The target is UPF0248 protein RJ40_02325, from Methanomicrobia: MRTSHKLLLRLLHDPDYDFDEVEVTYLDRGAPADRSTVRGSEIRAIEGGHFIVRPEGEEKYIPIHRLIEIRYRGRRLWERAVGGVVLE

The starting binder is a nanobody (VHH): QVQLQESGGGLVQAGGSLRLSCAASGYISDFVFEGWYRQAPGKEREFVAAIYPSGSTYYADSVKGRFTISRDNAKNTVYLQMNSLKPEDTAVYYCAALDLYPSGRRIYWGQGTQVTVSS

Co-folded model of the target and the binder:
Amino acid sequence: MRTSHKLLLRLLHDPDYDFDEVEVTYLDRGAPADRSTVRGSEIRAIEGGHFIVRPEGEEKYIPIHRLIEIRYRGRRLWERAVGGVVLE
Amino acid sequence: QVQLQESGGGLVQAGGSLRLSCAASGYISDFVFEGWYRQAPGKEREFVAAIYPSGSTYYADSVKGRFTISRDNAKNTVYLQMNSLKPEDTAVYYCAALDLYPSGRRIYWGQGTQVTVSS
């Protein structure tokens, strides 16, 4: 399991974290700078190697391997180039 | 409103097994996962296991290979099969469900069931 995947699941399941304060940035061809950011409040599930968002009533499946960055309360916890995880 | 009721806790010898049940009542419109947490005396509540609507599961490292979470959709009941129990597993076990409403997330907690593992 990827480090970013483990971190997202930790943030979702750990009662000490408010998943609504998470921000996830992913590669999104065609978006400005080829990336998009979603808040944890927009993520319905993390399963099957994807995270699922439902911004306007239709589910969008985003592969976890497209993740660039994970932030919590504005602090960068993980980024693709570095691969580091701050929680541990 | 959702109510969660745990059962199946008790006293067991180290190496033994217990099965916890969590029956849900009420309406859950759009749940993200159901799961189990535990809290030992003097410690913070910690994650144990989760099950997703797809049937996918996720476990804390400390219980992986010993505990199994499962769901019976017809009974709206989640189970935690606990094998090879250790004294370190002694805790109050809480059932949880994370529901996603349009206006925000809500986590629902059961009242807890005591699991005590003696050496």
């Amino acid at each position: 399991m990827r480090t970013s995947h483990k971190l997202l699941l930790r943030l979702l399941h750990d009662p000490d974290y408010d998943f609504d304060e998470v921000e996830v940035t992913y590669l999104d061809r065609g978006a400005p700078a080829d990336r998009s950011t979603v808040r944890g409040s927009e993520i319905r599930a993390i399963e099957g190697g994807h995270f699922i968002v439902r911004p306007e009533g239709e589910e969008k499946y985003i592969p976890i391997h497209r993740l660039i960055e994970i932030r919590y309360r504005g602090r960068r916890l993980w980024e693709r180039a570095v691969g580091g995880v701050v929680l541990e | 409103q959702v109510q969660l009721q745990e059962s199946g806790g008790g006293l067991v010898q180290a190496g033994g097994s217990l099965r916890l049940s969590c029956a849900a009542s009420g309406y859950i419109s759009d749940f993200v996962f159901e799961g189990w947490y535990r809290q030992a005396p003097g410690k913070e509540r910690e994650f144990v296991a989760a099950i997703y609507p797809s049937g996918s599961t996720y476990y804390a490292d400390s219980v992986k290979g010993r505990f199994t979470i499962s769901r019976d959709n017809a009974k709206n009941t989640v189970y935690l099969q606990m094998n090879s129990l250790k004294p370190e597993d002694t805790a109050v076990y809480y059932c949880a469900a994370l529901d996603l409403y349009p206006s925000g997330r809500r986590i629902y907690w059961g009242q807890g069931t005591q699991v005590t593992v003696s050496s």

The target site has two parts. A helix and loop carry Leu9, Leu12, His13 and Pro15 and lead to Phe19 and Asp20, while a strand runs from Arg44 to Glu47. Numbering is sequential along each chain and follows no antibody scheme.

All structures and binding effects here are computed estimates that only experiments could confirm. Each round makes one or more swaps in the baseline, the best binder so far. The starting design cannot be placed reliably on the target, so it offers no contacts for comparison.

Q: What does F33L, in the binder's CDR1 loop, do?

A: The modelled interaction gets weaker. Leucine stays hydrophobic but gives up the aromatic ring. Neither version has a dependable placement, so contacts cannot explain the loss.

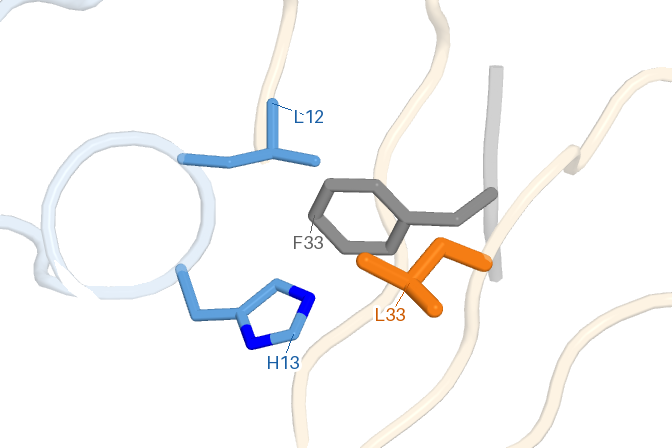
F33L near target Leu12 and His13, with the old side chain gray, the new one orange and target residues blue. Here and below, any dashes link polar atoms that lie close in one sampled model; the text goes by what most predictions agree on, which may be fewer bonds.

Q: What if F33L comes with D99T and Y101D in CDR3?

A: This variant is inferior by the score. The CDR3 swaps move a negative charge two positions along and remove a ring, but where the binder sits remains uncertain.

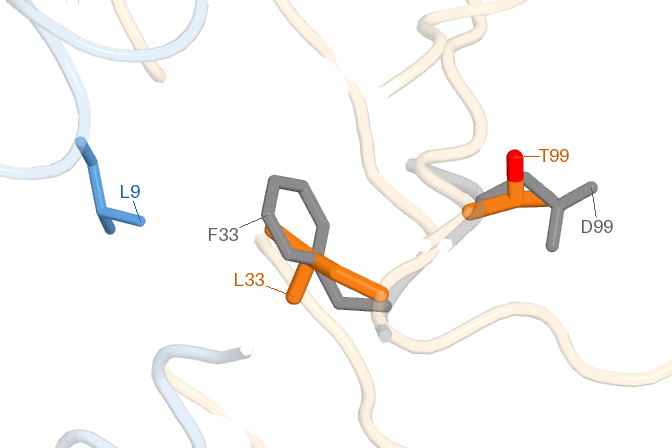
F33L and D99T with target Leu9, the old binder laid onto the new pose.

Q: How does R105Y, in CDR3, fare?

A: It weakens the modelled interaction. A flexible, positive side chain becomes a neutral aromatic one. Arginine seems to offer something tyrosine lacks, though no trustworthy geometry shows what.

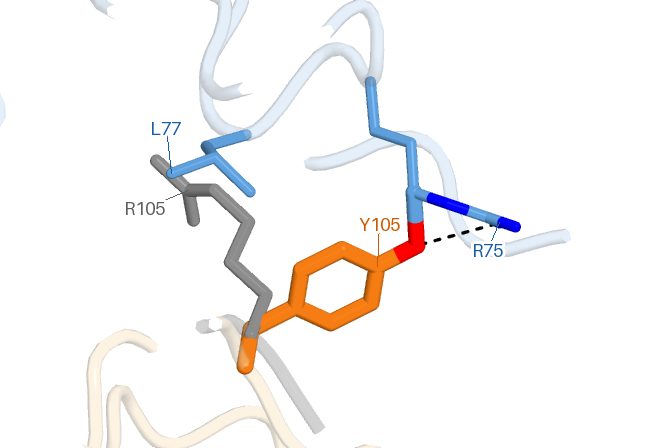
R105Y with target Arg75 and Leu77, the old binder laid onto the new pose.

Q: What follows from Y58F in CDR2 with L100G and R105N in CDR3?

A: The modelled interaction is weaker. A hydroxyl, a hydrophobic side chain and a positive charge go at once, and with the placement unresolved their effects cannot be separated.

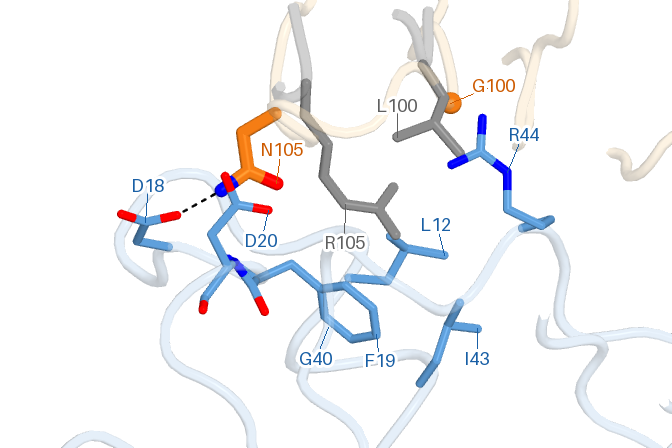
R105N and L100G, with target residues including Leu12, Phe19, Asp20 and Arg44.

Q: How do F33Y in CDR1 and S103G and R105K in CDR3 compare with the baseline?

A: They are about level by the score and are not kept. The binder does take a defined position. Its Tyr33 rests against target Leu12 and His13, and its Gly103 grazes Asp20 and Ser41. Binder Lys105 lies against target Phe19 and hydrogen bonds to the backbone of Leu11, Leu12, Asp14 and Tyr17, whose carbonyl oxygens suit a positive donor.

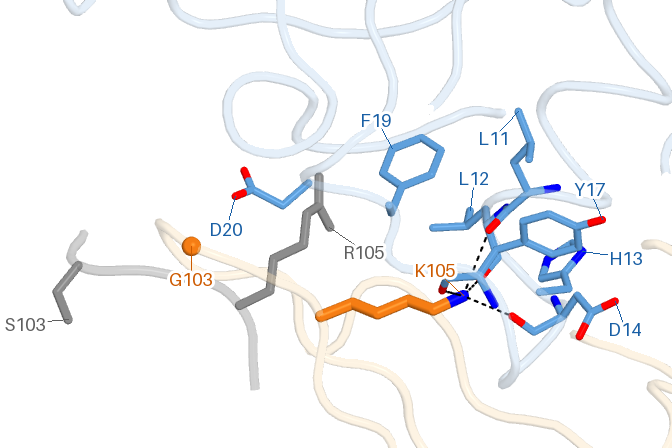
R105K and S103G, with target residues including Leu12, Asp14, Tyr17 and Phe19.

Q: Suppose F33Y and R105K come with Y58K in CDR2 instead?

A: The result is inferior to the baseline by the score, with no clear placement. Compared with the previous round, this binder lacks both Gly103 and the Tyr58 ring, and either difference could matter.

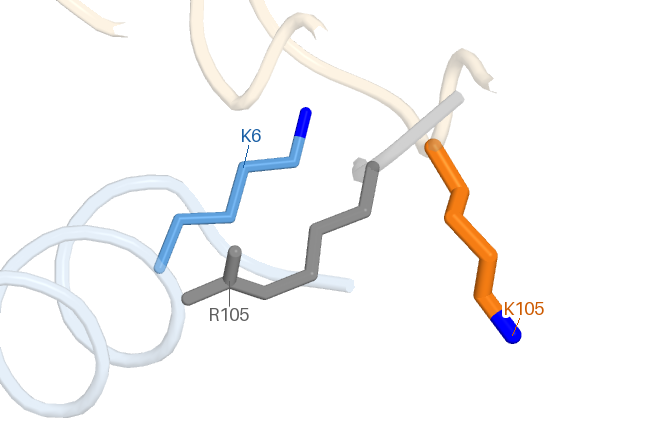
R105K with target Lys6, the old binder laid onto the new pose.

Q: What about S56T and Y58K in CDR2 with L100N in CDR3?

A: The modelled interaction gets weaker. Trading a ring and a leucine for polar side chains may remove useful packing surface, but there are no reliable contacts to check this against.

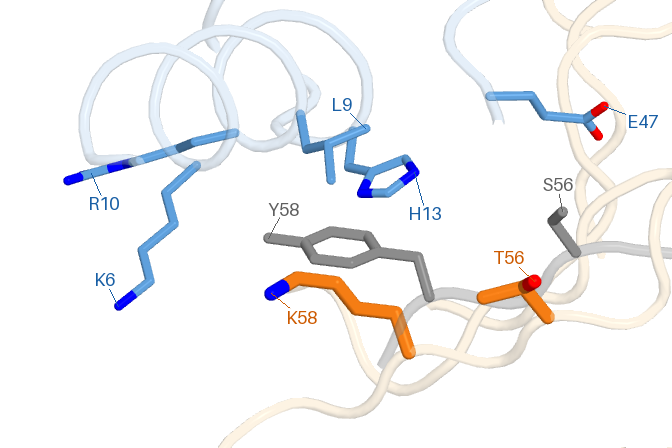
Y58K and S56T, with target residues including Leu9, His13 and Glu47.

Q: What is the effect of Y101D and P102S in CDR3?

A: By the score, little changes, and the starting design remains the baseline. The variant has a defined position, but neither its Asp101 nor its Ser102 touches the target consistently.

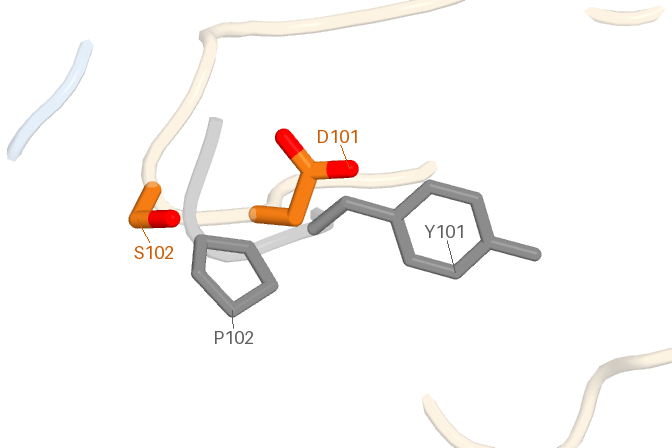
Y101D and P102S, with no target residue near enough to draw.

Q: How does the binder respond to F33R, Y52R and R105G, one swap in each CDR?

A: Its modelled interaction weakens. Two aromatic residues become positively charged and position 105 loses its side chain. The placement is too uncertain to single out a cause.

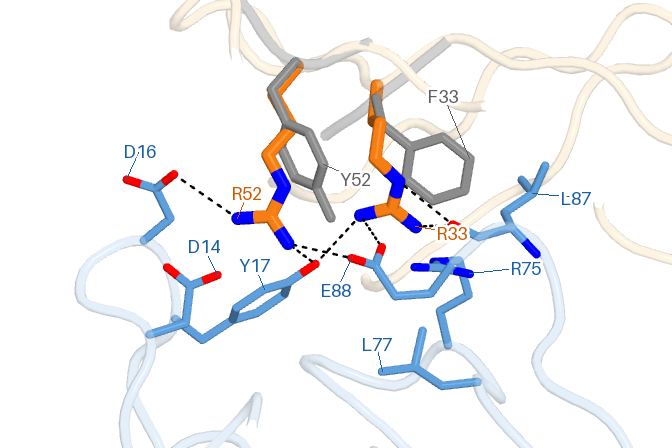
Y52R and F33R with target residues including Asp14, Asp16 and Tyr17, the old binder laid onto the new pose.

Q: What does S56T in CDR2 do alone?

A: The modelled interaction gets stronger, and this becomes the baseline. The binder now has a defined position, with its Thr56 hydrogen bonding to target Glu47 and resting against it. Threonine keeps serine's hydroxyl and adds a methyl group, which plausibly supplies packing and helps orient that hydroxyl.

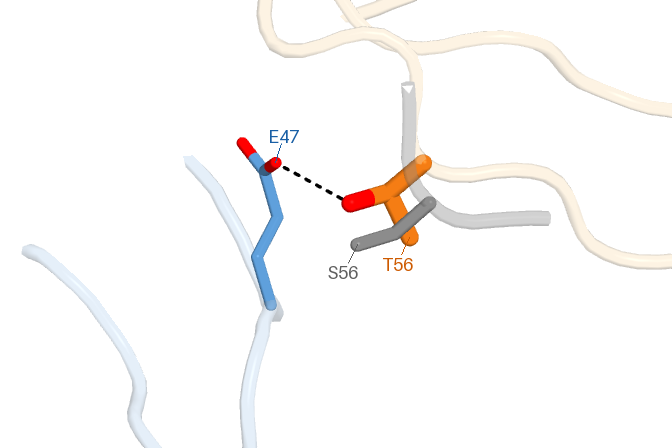
S56T beside target Glu47.

Q: With Thr56 in place, what does F33L do?

A: The modelled interaction becomes far weaker. Binder Phe33 lies against target Leu12 and His13, and with leucine the binder can no longer be placed reliably. In this setting, the broad ring probably covers that part of the helix better.

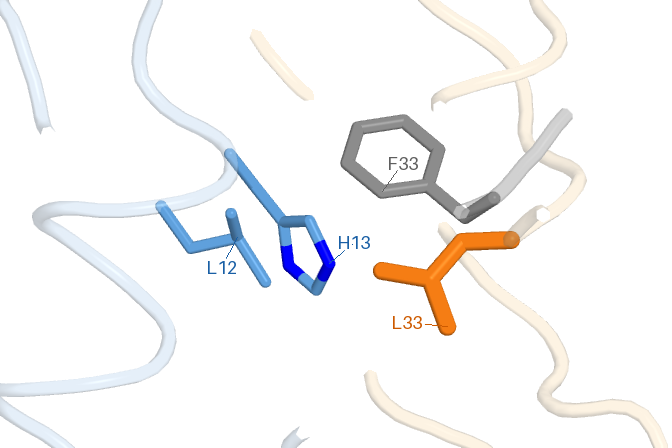
F33L beside target Leu12 and His13.

Q: What happens when D99T and Y101D join Thr56?

A: The pair is far superior by the score and enters the baseline. Neither CDR3 position contacts the target steadily before or after, so direct contacts do not explain the gain. In CDR1, the backbone of binder Phe31 gains a hydrogen bond to target Arg44, while binder Val32 leaves that residue and binder Asp30 loses its salt bridge to target Arg54. An indirect effect on loop shape is possible.

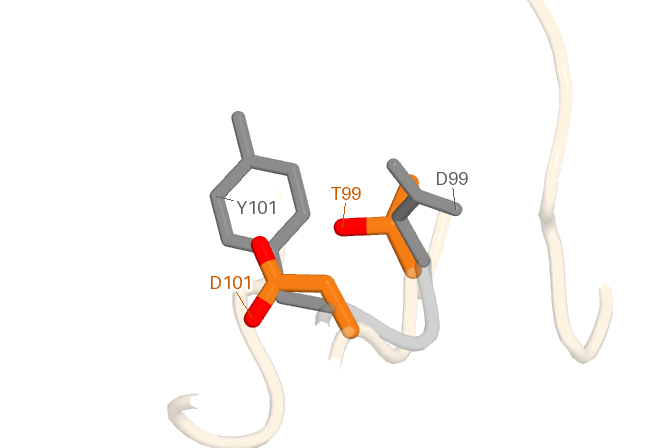
Y101D and D99T, with no target residue near enough to draw.

Q: How does this baseline take F33L and E34P in CDR1 with P102S in CDR3?

A: The modelled interaction gets far stronger, and all three swaps carry forward. Binder Leu33 only brushes target Leu12 and His13, where Phe33 sat snugly. Position 34 still has no lasting contact, and Ser102, unlike the proline, just reaches target Arg44.

The binder also shifts. Its Phe31 settles against target Ala45 and Ile46, and its Tyr52 against target His13. Binder Asp30 and Phe31 lose their backbone hydrogen bonds to target Arg44, and binder Ala50 eases away from target His13. Adding one proline and removing another may reshape the loops enough to accommodate leucine, but no single swap can take the credit.

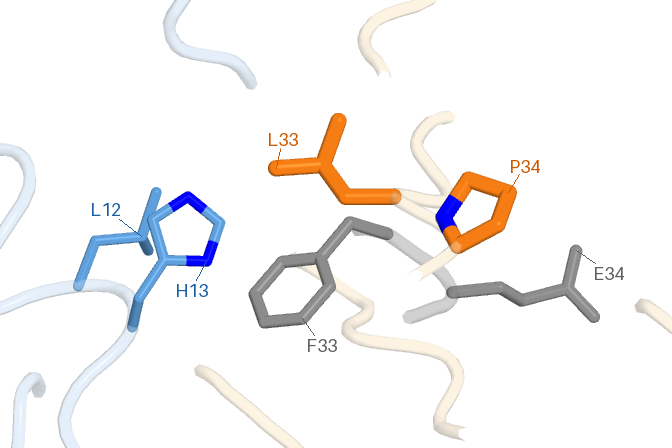
F33L and E34P, with target Leu12 and His13.

Q: What does R105K do on its own here?

A: It is inferior by the score, so arginine stays. Both side chains lie against target Leu12 and Phe19 and hydrogen bond to the backbone of Leu12 and Tyr17. Lysine, however, misses the bond to the target's Asp14 backbone, and binder Asp101 loses its backbone bond to target Arg44. Arginine's broad guanidinium group probably spans these carbonyls better in this pose.

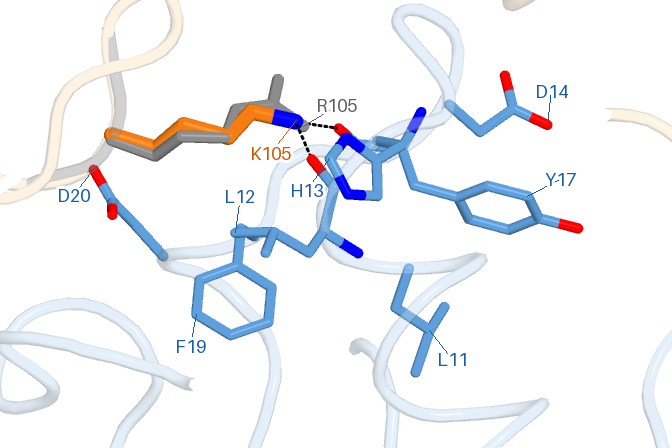
R105K, with target residues including Leu12, Asp14, Tyr17 and Phe19.

Q: What comes of P53R in CDR2 with D101S and R106Y in CDR3?

A: The modelled interaction is far weaker. Binder position 53 trades packing against target Glu47 for a backbone hydrogen bond to it. Ser101 only skims target Ser41 and Arg44, without Asp101's backbone bond, and position 106 has no stable contact either way. Also lost are binder Phe31's contact with target Ile46, Tyr52's packing against target His13 and a Ser54 hydrogen bond to target Glu47, suggesting a widespread loosening.

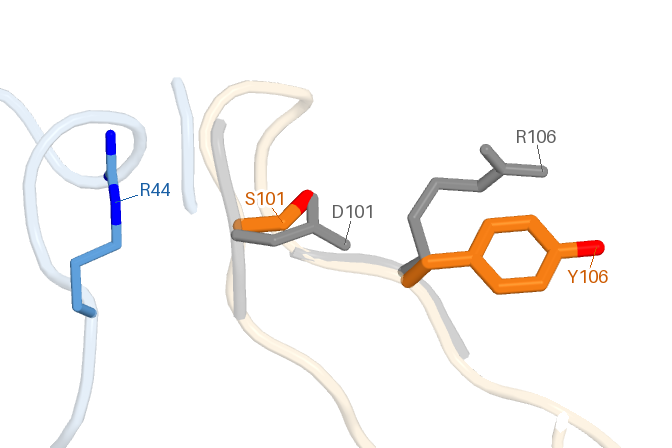
D101S and R106Y, with target Arg44.

Q: How do Y52G, P53R and Y58K, all in CDR2, fare?

A: They are far inferior by the score, and the placement becomes uncertain. In the baseline, binder Tyr52 hydrogen bonds to target His13 and lies against it and Glu47. Binder Pro53 also meets that glutamate, and Tyr58 covers target Leu9 and His13. Replacing all three rings probably dismantles a surface that bridges helix and strand.

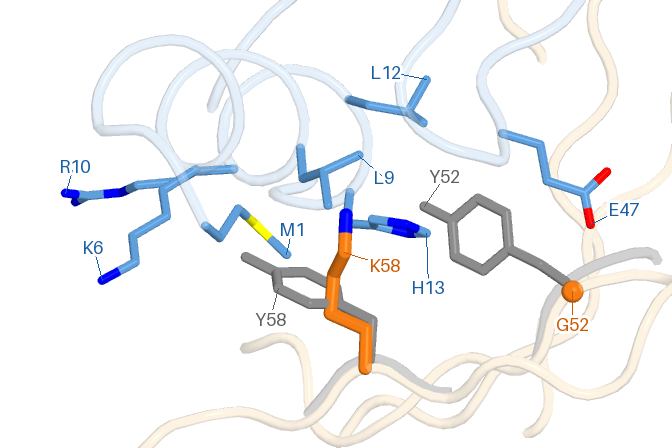
Y52G and Y58K laid onto the earlier design's pose, with target residues including Leu9, His13 and Glu47.

Q: What if D101Y restores the starting residue at that CDR3 position?

A: The modelled interaction gets far weaker, and the binder loses its defined position. This single swap shows that Asp101 matters in the present baseline. Its hydrogen bond to target Arg44 uses the binder's backbone, so the side chain's role is an inference: a small, negative residue may suit the loop and the nearby positive charge.

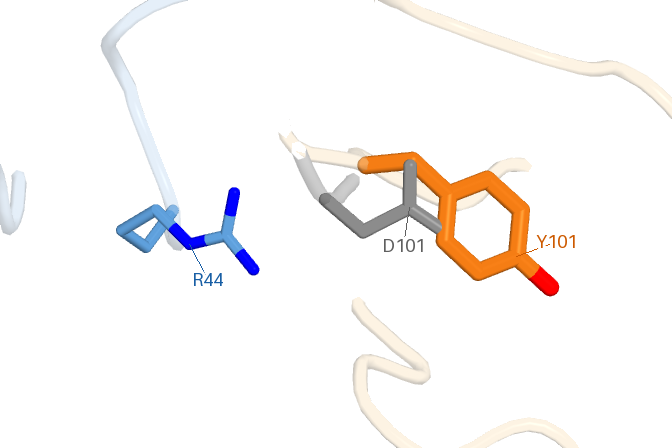
D101Y near target Arg44.

Q: What results from A50V in CDR2 with G104S and R105Y in CDR3?

A: The variant is far inferior by the score and has no settled placement. Binder Ala50 lightly touches target His13, and Gly104 does the same at target Asp20 and Ser41, so larger residues may crowd them. Tyrosine also cannot reproduce Arg105's spread of hydrogen bonds, which fits its earlier result alone.

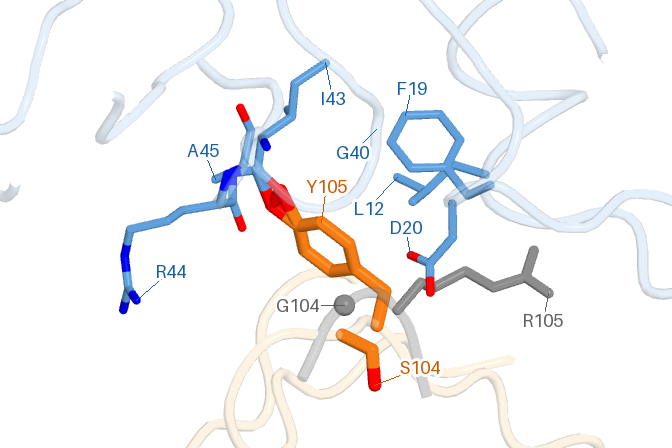
R105Y and G104S, with target residues including Leu12, Phe19 and Asp20.

Q: What do L33I, A50L and S102F, one in each CDR, do?

A: They make the modelled interaction far weaker and leave the placement unresolved. The old residues make only glancing contacts: Leu33 with target Leu12 and His13, Ala50 with target His13, and Ser102 with target Arg44. Extra bulk or different branching may not fit, though the swaps cannot be judged separately.

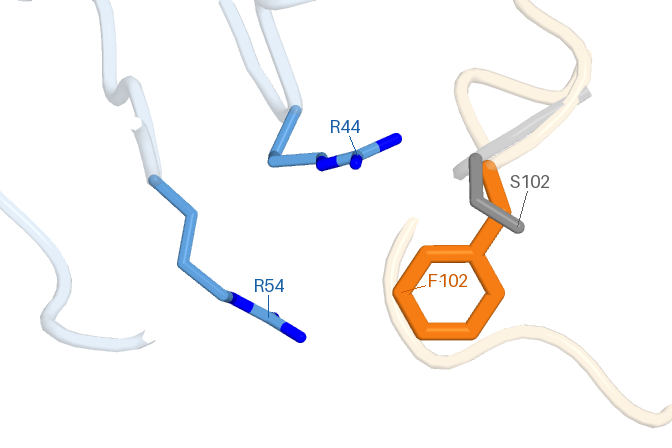
S102F, with target Arg44 and Arg54.

The best design overall carries F33L, E34P, S56T, D99T, Y101D and P102S, and is far superior to the start by the score: QVQLQESGGGLVQAGGSLRLSCAASGYISDFVLPGWYRQAPGKEREFVAAIYPSGTTYYADSVKGRFTISRDNAKNTVYLQMNSLKPEDTAVYYCAALTLDSSGRRIYWGQGTQVTVSS

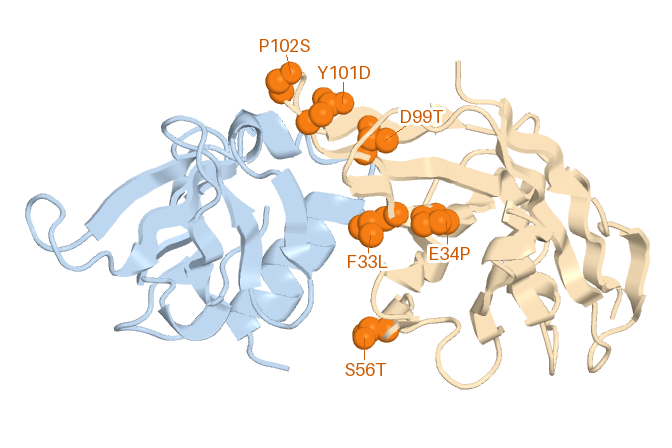
The whole final complex, with the target pale blue, the binder pale orange and side chains that differ from the start as orange spheres.

For this target, the predictions favor hydrophobic and aromatic side chains around Leu12 and His13. Binder Tyr52, Tyr58 and Leu98 surround target His13 together with framework Tyr37 and Phe47, while binder Leu100 reaches from target Leu12 and Phe19 to Arg44 and Ala45. Binder Ile107 and Trp109 cover target Pro15. Along the strand, binder Phe31 meets target Ala45 and Ile46, and binder Pro53 and Ser54 meet target Glu47. These roles rest mainly on the modelled structure, since none of those positions is swapped alone.

Single swaps favor arginine at binder position 105, donating hydrogen bonds to the target backbone, and aspartate at 101, near target Arg44. They also favor threonine at 56, although it is not among the final design's main contacts. Position 33 depends on context, with leucine appearing in an improved design only alongside Pro34 and Ser102.

The predictions argue against replacing Arg105 or returning tyrosine to 101. On the less direct evidence of combined swaps, they also disfavor stripping the rings from CDR2 or adding bulk at binder positions 50, 102 and 104.